# An antibody Fv against a bacterial DUF4145 domain-containing protein

The binder covered a mostly helical surface of a bacterial DUF4145 domain-containing protein, where exposed leucines and isoleucines lay beside several glutamates and a loop bearing both acidic and basic residues. All structures and effects on binding described here were computed, not measured.

Target: MLNQPSPDFSLIIKDNEKTAAQALSDGQFVQTYLLVHSLIEALLRHFLQISDEKNISFDKLIQKYRVYLDQMGYTIPTFLDELTQFNRRRNRIVHQLWRKGHSYTNLQAEPAARGAVIMYSLLIEWLETYDPAITQIGFRLDEGI

Starting Fv: VH: QVQLVQSGAEVKKPGSSVKVSCKASGGSVILLRLSWVRQAPGQGLEWMGSIYVVNNFTNYAQKFQGRVTITADESTSTAYMELSSLRSEDTAVYYCARRNRRRLPHWGQGTLVTVSS VL: DIQMTQSPSSVSASVGDRVTITCRASQGIGYFGNWYQQKPGKAPKLLIYAASNLYSGVPSRFSGSGSGTDFTLTISSLQPEDFATYYCQQSLFHSTFGQGTKVEIK

Computed backbone of the complex, before any changes:
Amino acid sequence: MLNQPSPDFSLIIKDNEKTAAQALSDGQFVQTYLLVHSLIEALLRHFLQISDEKNISFDKLIQKYRVYLDQMGYTIPTFLDELTQFNRRRNRIVHQLWRKGHSYTNLQAEPAARGAVIMYSLLIEWLETYDPAITQIGFRLDEGI
Amino acid sequence: QVQLVQSGAEVKKPGSSVKVSCKASGGSVILLRLSWVRQAPGQGLEWMGSIYVVNNFTNYAQKFQGRVTITADESTSTAYMELSSLRSEDTAVYYCARRNRRRLPHWGQGTLVTVSS
Amino acid sequence: DIQMTQSPSSVSASVGDRVTITCRASQGIGYFGNWYQQKPGKAPKLLIYAASNLYSGVPSRFSGSGSGTDFTLTISSLQPEDFATYYCQQSLFHSTFGQGTKVEIK
């Protein structure tokens, strides 16, 4: 089912994707991780047809995704555990920023940032199973420029 | 566009290992994902595994789990496929291919590996 | 892994003939079946992706259809350059190829 988001939504996704790609290339791993976290939130909201004005947490978004999978009878991979750990690591990065500072946190965030980009790619491929048009508005980081 | 250039043909003895390289050039890809596919003489295509070059994240076909090791060097955009404990049945052309979403639009020229005593 | 079974294993055909090749997945793969053409001594070439989308530069005589477990490649009017081996591929999870279908001149 296709839902036509506002023009601003597509522009926001594309801006964030371009910025995340540049951040990763520049070694800005905290920035990469946080941008990818925002992109995954946007991806799930779009897939689940949840308004960008509805204030829900990322954890709540994961639970709505779980409900969707249960209703559709989906099997592995579900990404539920991966999304949960992804959100927990985002929280830990935010805590580490004030405890250890940006320079230290950024150095430590490299593996997480690289893994986030892969998770984003895998999630897009999986969601395409149910919405083949999902990449028409963005979510194309894995295709290159 | 994207070009994939593989290392040259190799002749190997049973029990040894082989390491084939695949260098990607052209195009700008933050998420280069390469797959390895082999083809024995007169036989079909057999997917072996894949790698995301950005962090060496790999997936292997069950048949090759334990014998194949795929690695990558992001700085040179080069992937490597190493197959150990070679047997005569491993004689094949080994291809690398770039995965673009859910398809393989770009293939290397292939590397013939011959396993004979 | 998801198995892909092609039929037939070979086809003898003349220029101008309509050729149909089928592929069956061992479980549902949505629309994520692809088709490749391979000529002797050459790497495979992508023809069709996501069941029915023609890859750039592929002649319109090639078409694909299907979803779920059953997929079809059709060549509407066979040309001399179309004598080759054709492979289906599932791209839903990991990857697996069918065993191939050789299209030969009659």
């Amino acid at each position: 089912m296709l839902n036509q988001p506002s023009p601003d939504f597509s522009l926001i996704i594309k801006d964030n994707e371009k910025t995340a790609a540049q951040a990763l290339s520049d070694g800005q791993f905290v920035q990469t991780y946080l941008l990818v976290h925002s992109l995954i939130e946007a991806l799930l909201r779009h897939f689940l047809q949840i308004s960008d004005e509805k204030n829900i947490s990322f954890d709540k978004l994961i639970q709505k995704y779980r409900v969707y999978l249960d209703q559709m009878g989906y099997t592995i991979p579900t990404f539920l555990d991966e999304l949960t750990q992804f959100n927990r690591r985002r929280n830990r990065i935010v805590h580490q920023l004030w405890r250890k500072g940006h320079s230290y946190t950024n150095l430590q965030a490299e593996p997480a940032a690289r893994g986030a980009v892969i998770m984003y790619s895998l999630l897009i491929e999986w969601l395409e199973t149910y919405d083949p048009a999902i990449t028409q508005i963005g979510f194309r980081l894995d295709e290159g420029i | 566009q994207v070009q994939l250039v593989q290392s040259g043909a190799e002749v190997k003895k049973p029990g040894s290992s082989v390491k084939v390289s695949c260098k990607a050039s052209g195009g700008s890809v933050i998420l280069l994902r390469l797959s390895w596919v082999r083809q024995a003489p007169g036989q079909g295509l057999e997917w072996m595994g894949s790698i995301y070059v950005v962090n060496n994240f790999t997936n292997y076909a069950q048949k090759f789990q334990g014998r194949v090791t795929i690695t990558a060097d992001e700085s040179t955009s080069t992937a490597y496929m190493e197959l150990s404990s070679l047997r005569s049945e491993d004689t094949a052309v080994y291809y690398c291919a770039r995965r673009n979403r859910r398809r393989l639009p770009h293939w290397g020229q292939g590397t013939l590996v011959t396993v004979s005593s | 892994d998801i198995q892909m079974t092609q039929s037939p294993s070979s086809v003898s055909a003349s220029v101008g003939d309509r050729v149909t090749i089928t592929c069956r997945a061992s479980q549902g793969i949505g629309y994520f079946g692809n088709w490749y053409q391979q000529k002797p001594g050459k790497a495979p070439k992508l023809l069709i992706y996501a069941a029915s989308n023609l890859y750039s530069g592929v002649p319109s005589r090639f078409s694909g259809s299907g979803s779920g477990t059953d997929f079809t490649l059709t060549i509407s009017s066979l040309q001399p350059e179309d004598f080759a081996t054709y492979y289906c591929q599932q791209s839903l999870f990991h990857s697996t190829f069918g065993q191939g279908t050789k299209v030969e001149i009659k």

Binder residues are marked HC (heavy chain) or LC (light chain), and unmarked residues belong to the target. Numbering runs sequentially along each chain and follows no antibody scheme.

## 1. HC R101->W

HC R101, in CDR-H3, formed salt bridges with E128 and E143 and a hydrogen bond with T135, but lay near the like-charged R140. Relative to the starting design, tryptophan left the predicted association about the same. Its ring lay against I124, F139, R140 and D142, so nonpolar contact may have offset the lost charge pairing. The mutation was not kept.

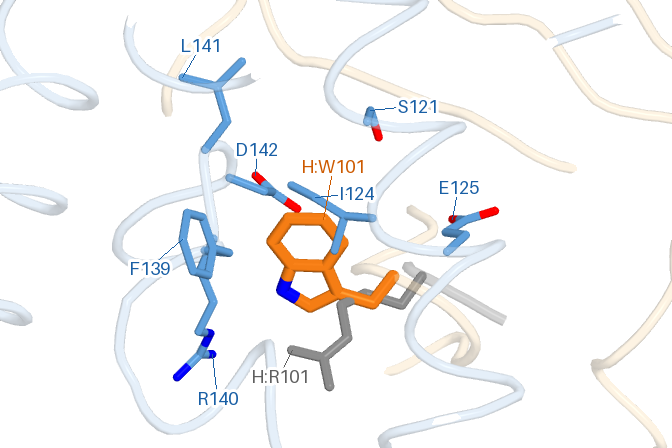
HC R101->W near I124, F139, R140 and D142, with the old side chain gray, the new one orange and target residues blue. These views use one predicted model apiece and draw its polar contacts as dashes; the text counts only contacts that most of the models share.

## 2. HC R33->G

HC R33, in CDR-H1, formed a salt bridge with E125. Putting glycine there was predicted to make binding far weaker. The mutant could not be placed reliably on the target, suggesting that this charge pair helped anchor the antibody.

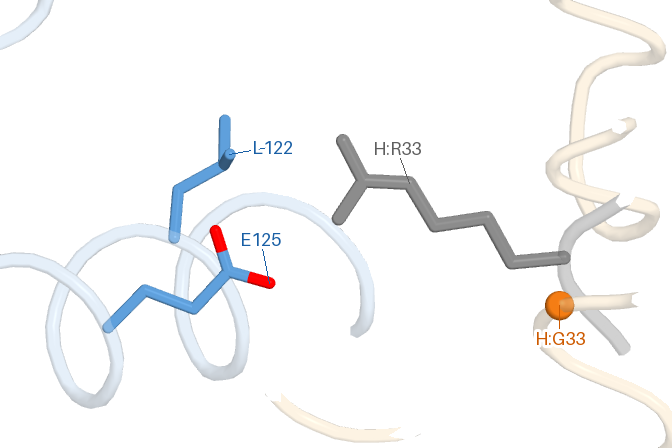
HC R33->G beside target L122 and E125.

## 3. LC F32->Y

LC F32, in CDR-L1, rested against E128 and T129. Compared with the starting design, the binder carrying tyrosine showed essentially no change in predicted affinity. Tyrosine kept those contacts and hydrogen-bonded to the backbone of both residues. Such bonds replace bonds to water, which may explain why they added little.

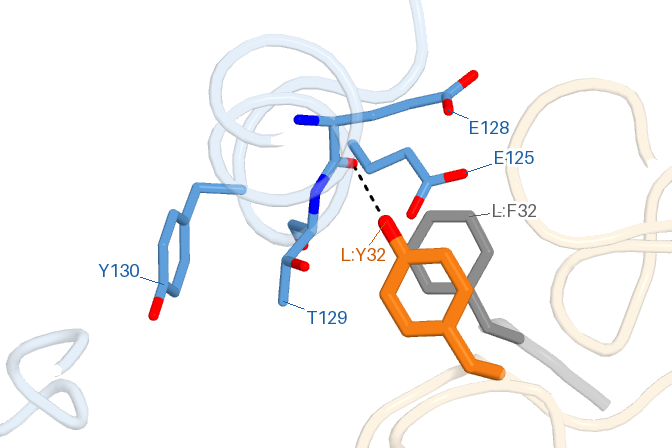
LC F32->Y beside target E128 and T129.

## 4. HC L31->E

HC L31, in CDR-H1, nestled among V117, I118, S121 and D142. For the glutamate mutant, predicted affinity fell sharply. No dependable bound arrangement emerged, but a carboxylate would probably be costly to bury against nonpolar side chains and near the acidic D142.

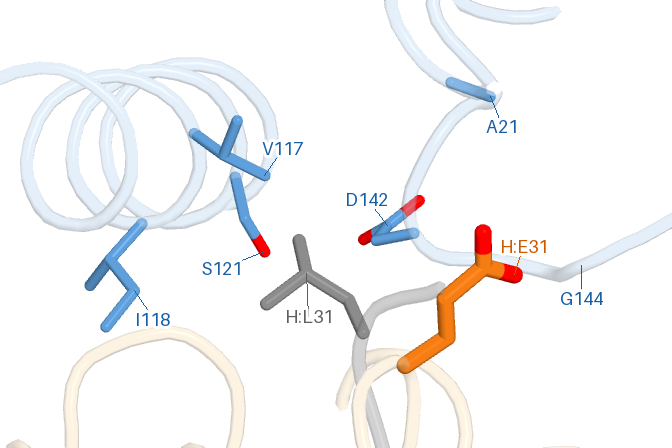
HC L31->E, laid onto the earlier design's pose, near V117, I118, S121 and D142.

## 5. HC V54->I

HC V54, in CDR-H2, touched R114 and I118, and its backbone hydrogen-bonded to R114. Relative to the best design so far, isoleucine did not appreciably alter the modelled association. It touched the same residues without the hydrogen bond, while HC R101 gained one to the F139 backbone. The extra carbon seemed to be merely tolerated.

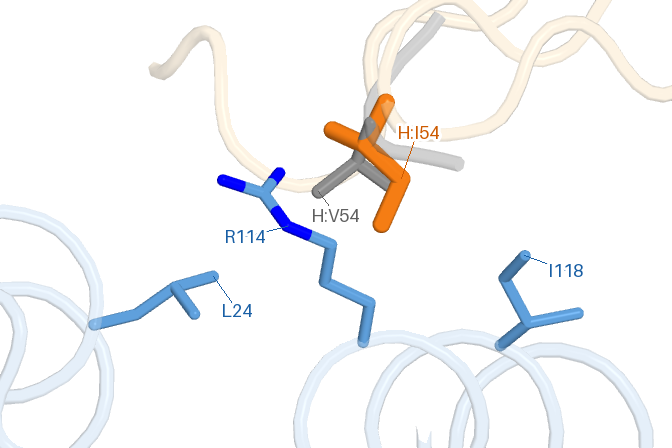
HC V54->I near target L24, R114 and I118.

## 6. HC I30->R and LC F93->M

HC I30, in CDR-H1, sat against A21, L24 and L141, whereas LC F93, in CDR-L3, had no consistent partner. Adding both mutations was expected to make binding much weaker. The mutant's position on the target was uncertain. A charge forced into a hydrophobic patch was the likelier cause, although neither mutation was tried alone.

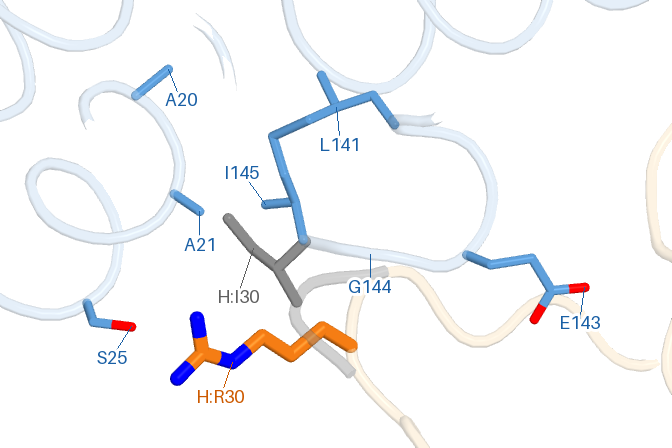
HC I30->R near target A21, S25 and L141.

## 7. HC L31->K

Lysine replaced the leucine that contacted V117, I118, S121 and D142. Compared with the best design so far, this binder showed a large loss of predicted affinity. No trustworthy complex was obtained. Since both charges fared badly, despite the chance for lysine to pair with D142, the site probably needed a nonpolar side chain.

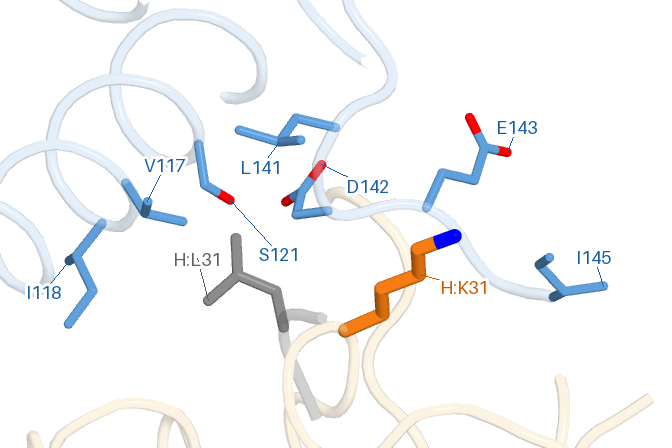
HC L31->K near target V117, I118, S121 and D142.

## 8. LC F32->K

The ring lying against E128 and T129 was exchanged for lysine. For this mutant, computed affinity fell relative to the best design so far. Its binding geometry was unresolved, so contacts could not explain the loss. A nearby glutamate evidently did not guarantee a benefit from positive charge.

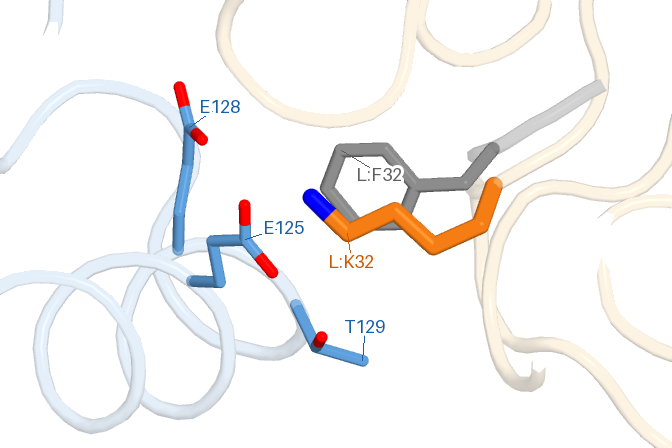
LC F32->K near target E125, E128 and T129.

## 9. LC F32->H

Histidine offered a smaller, polar ring where phenylalanine met E128 and T129. The mutation left the predicted association much as it was. Histidine touched and hydrogen-bonded to T129, while HC R101 gained contact with I124 and a bond to the F139 backbone. The rings tried here seemed interchangeable, and the starting design remained the best design so far.

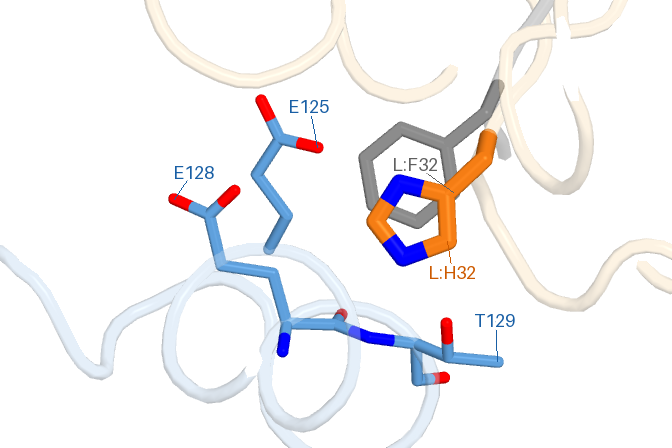
LC F32->H beside target E128 and T129.

## 10. HC Y52->I

HC Y52, in CDR-H2, leaned on I118 and L122. Introducing isoleucine was predicted to make binding weaker. The complex was too uncertain to assign contacts. Hydrophobicity alone was apparently insufficient, perhaps because the shorter, branched side chain lacked tyrosine's reach.

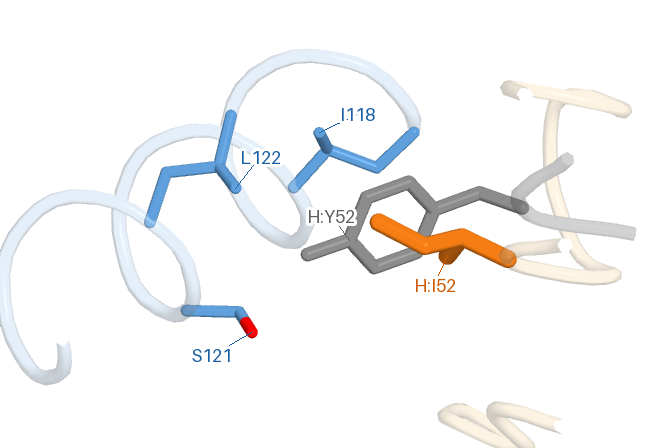
HC Y52->I near target I118, S121 and L122.

## 11. LC F32->G

Glycine removed the side chain that touched E128 and T129. Compared with the best design so far, this binder showed a gain in predicted affinity. Glycine made no lasting contact itself, but HC R102 gained a hydrogen bond to T129, and HC R101 reached I124 and the F139 backbone. The HC R101 contacts had also appeared with histidine, without benefit, so room or flexibility for the loops around T129 was the likelier explanation. The mutation was carried forward.

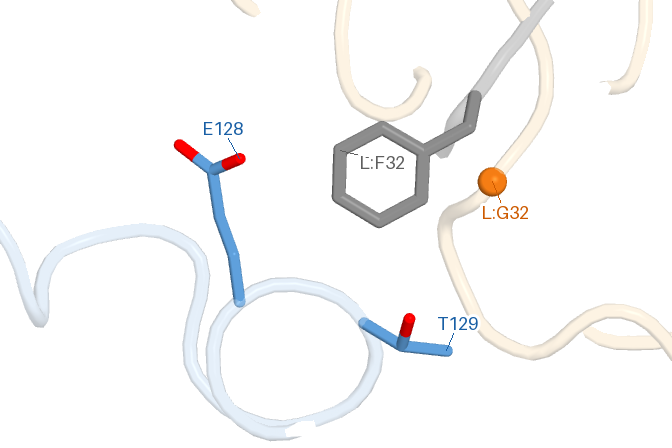
LC F32->G beside target E128 and T129.

## 12. HC N100->Y and HC R101->L

In the new best design so far, HC N100 of CDR-H3 hydrogen-bonded to the E143 backbone. HC R101 touched I124, E125 and T135, bonded to the F139 backbone and paired with D142, still close to R140. For the double mutant, predicted affinity rose.

HC Y100 lay against R140 and D142, and HC L101 against I124 and E125. HC I30 lost contact with A21, and HC Y52 lost a hydrogen bond to S121. Nonpolar packing and less repulsion from R140 may have outweighed the lost interactions, but neither mutation could be credited alone. Both were carried forward.

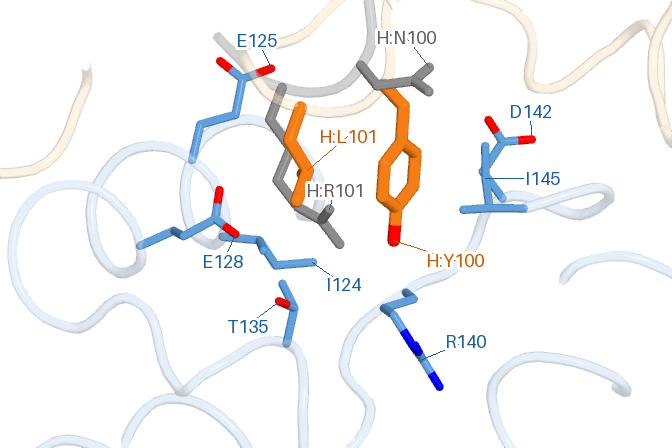
HC N100->Y and HC R101->L near target I124, E125, R140 and D142.

## 13. HC R103->N

HC R103, in CDR-H3, now formed a salt bridge with E128. Relative to the best design so far, asparagine weakened the predicted association. The shorter, neutral residue found no regular partner. HC L101 gained contact with E128 and T135, and HC N55 with I118, but these apparently could not replace the charge pair.

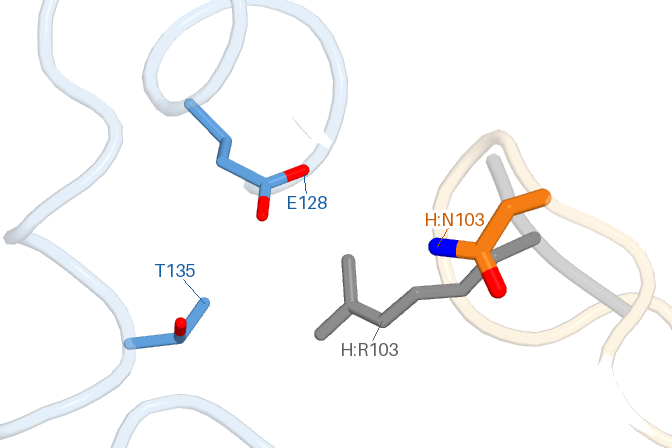
HC R103->N near target E128 and T135.

## 14. HC S28->W and HC V54->T

HC S28, in CDR-H1, made no persistent contact, while HC V54 touched R114 and I118. Adding both mutations was expected to make binding little different. Tryptophan also stayed unengaged, and threonine preserved valine's contacts, including the backbone hydrogen bond. HC L31 picked up V117 and HC N55 picked up I118, possibly balancing the loss of a salt bridge between framework residue HC E74 and R114. Neither mutation was kept.

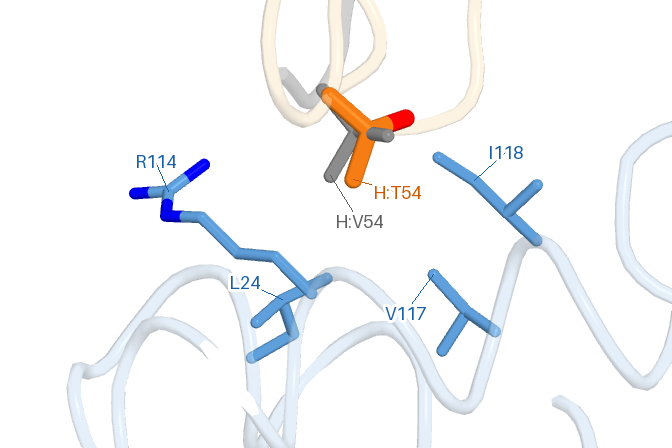
HC V54->T near target R114, V117 and I118.

## 15. LC G32->F

Phenylalanine was restored in place of LC G32, which had no stable contact of its own. Compared with the best design so far, this binder showed a large loss of predicted affinity. The ring touched T129 and HC L31 reached I145, but HC R102 and LC Y31 lost their hydrogen bonds with T129, and LC Y31 parted from Y130. This supported the idea that bulk here kept neighboring residues from settling onto the target.

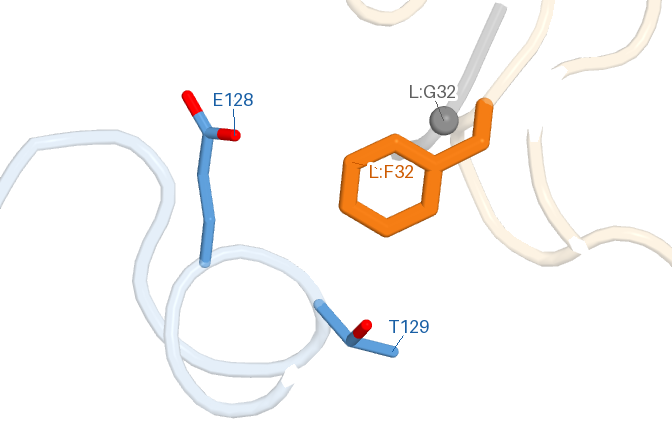
LC G32->F beside target E128 and T129.

## 16. HC Y52->R

At this stage HC Y52 rested on I118. For the arginine mutant, computed affinity stayed roughly level. Arginine kept that contact, consistent with a need for reach more than aromaticity. Among the shifts elsewhere, HC R102 traded its bond to the E125 backbone for a salt bridge, LC N53 bonded to the P132 backbone, and LC F93 lost contact with W126. Tyrosine was retained.

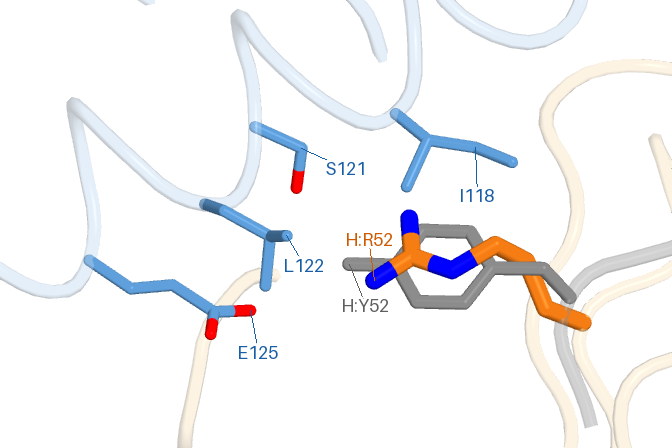
HC Y52->R near target I118, L122 and E125.

## 17. LC Y31->M

LC Y31, in CDR-L1, lay against Y130 and P132 and shared a backbone-to-backbone hydrogen bond with T129. Relative to the best design so far, methionine did not noticeably alter the predicted association. It kept the hydrogen bond and the P132 contact, suggesting that the lost Y130 contact contributed little. The mutation was not adopted.

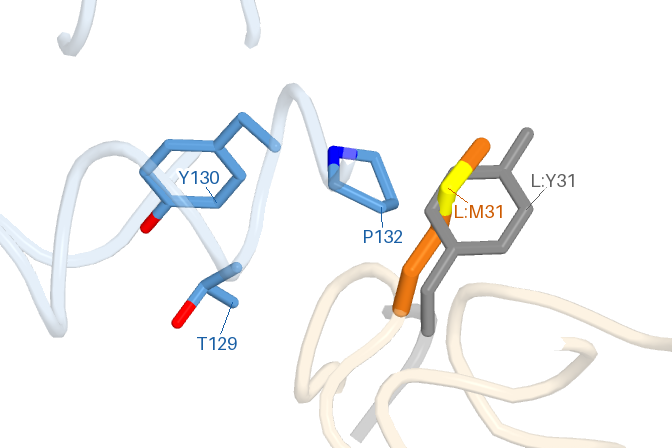
LC Y31->M near target T129, Y130 and P132.

## What this target wants from a binder

The best design overall carried LC F32->G, HC N100->Y and HC R101->L. It was predicted to bind far better than the starting design, with moderate confidence in the modelled interface.

Final Fv: VH: QVQLVQSGAEVKKPGSSVKVSCKASGGSVILLRLSWVRQAPGQGLEWMGSIYVVNNFTNYAQKFQGRVTITADESTSTAYMELSSLRSEDTAVYYCARRYLRRLPHWGQGTLVTVSS VL: DIQMTQSPSSVSASVGDRVTITCRASQGIGYGGNWYQQKPGKAPKLLIYAASNLYSGVPSRFSGSGSGTDFTLTISSLQPEDFATYYCQQSLFHSTFGQGTKVEIK

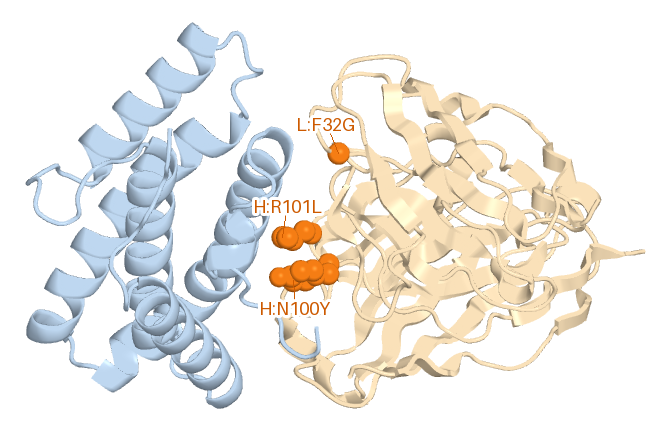
The final complex, with the target pale blue, the binder pale orange and side chains that differ from the start as orange spheres.

The predictions favored arginines facing the target's helical glutamates: HC R33 and HC R99 at E125, and HC R103 at E128. Replacing HC R33 or HC R103 was costly, while HC R99 went untested. They also favored a nonpolar residue at HC 31, where either charge was very damaging, and probably at HC 30. HC 52 suited a long side chain reaching I118, with tyrosine or arginine preferred to isoleucine. In CDR-H3, the favored pair was HC Y100 against R140 and D142 with HC L101 against I124 and E125.

Near T129, the predictions favored glycine at LC 32, apparently leaving room for HC R102 and LC Y31 to form hydrogen bonds, and they argued against lysine or a ring there. HC 54 and LC 31 were more forgiving, accepting the uncharged replacements tried without clear gain or loss.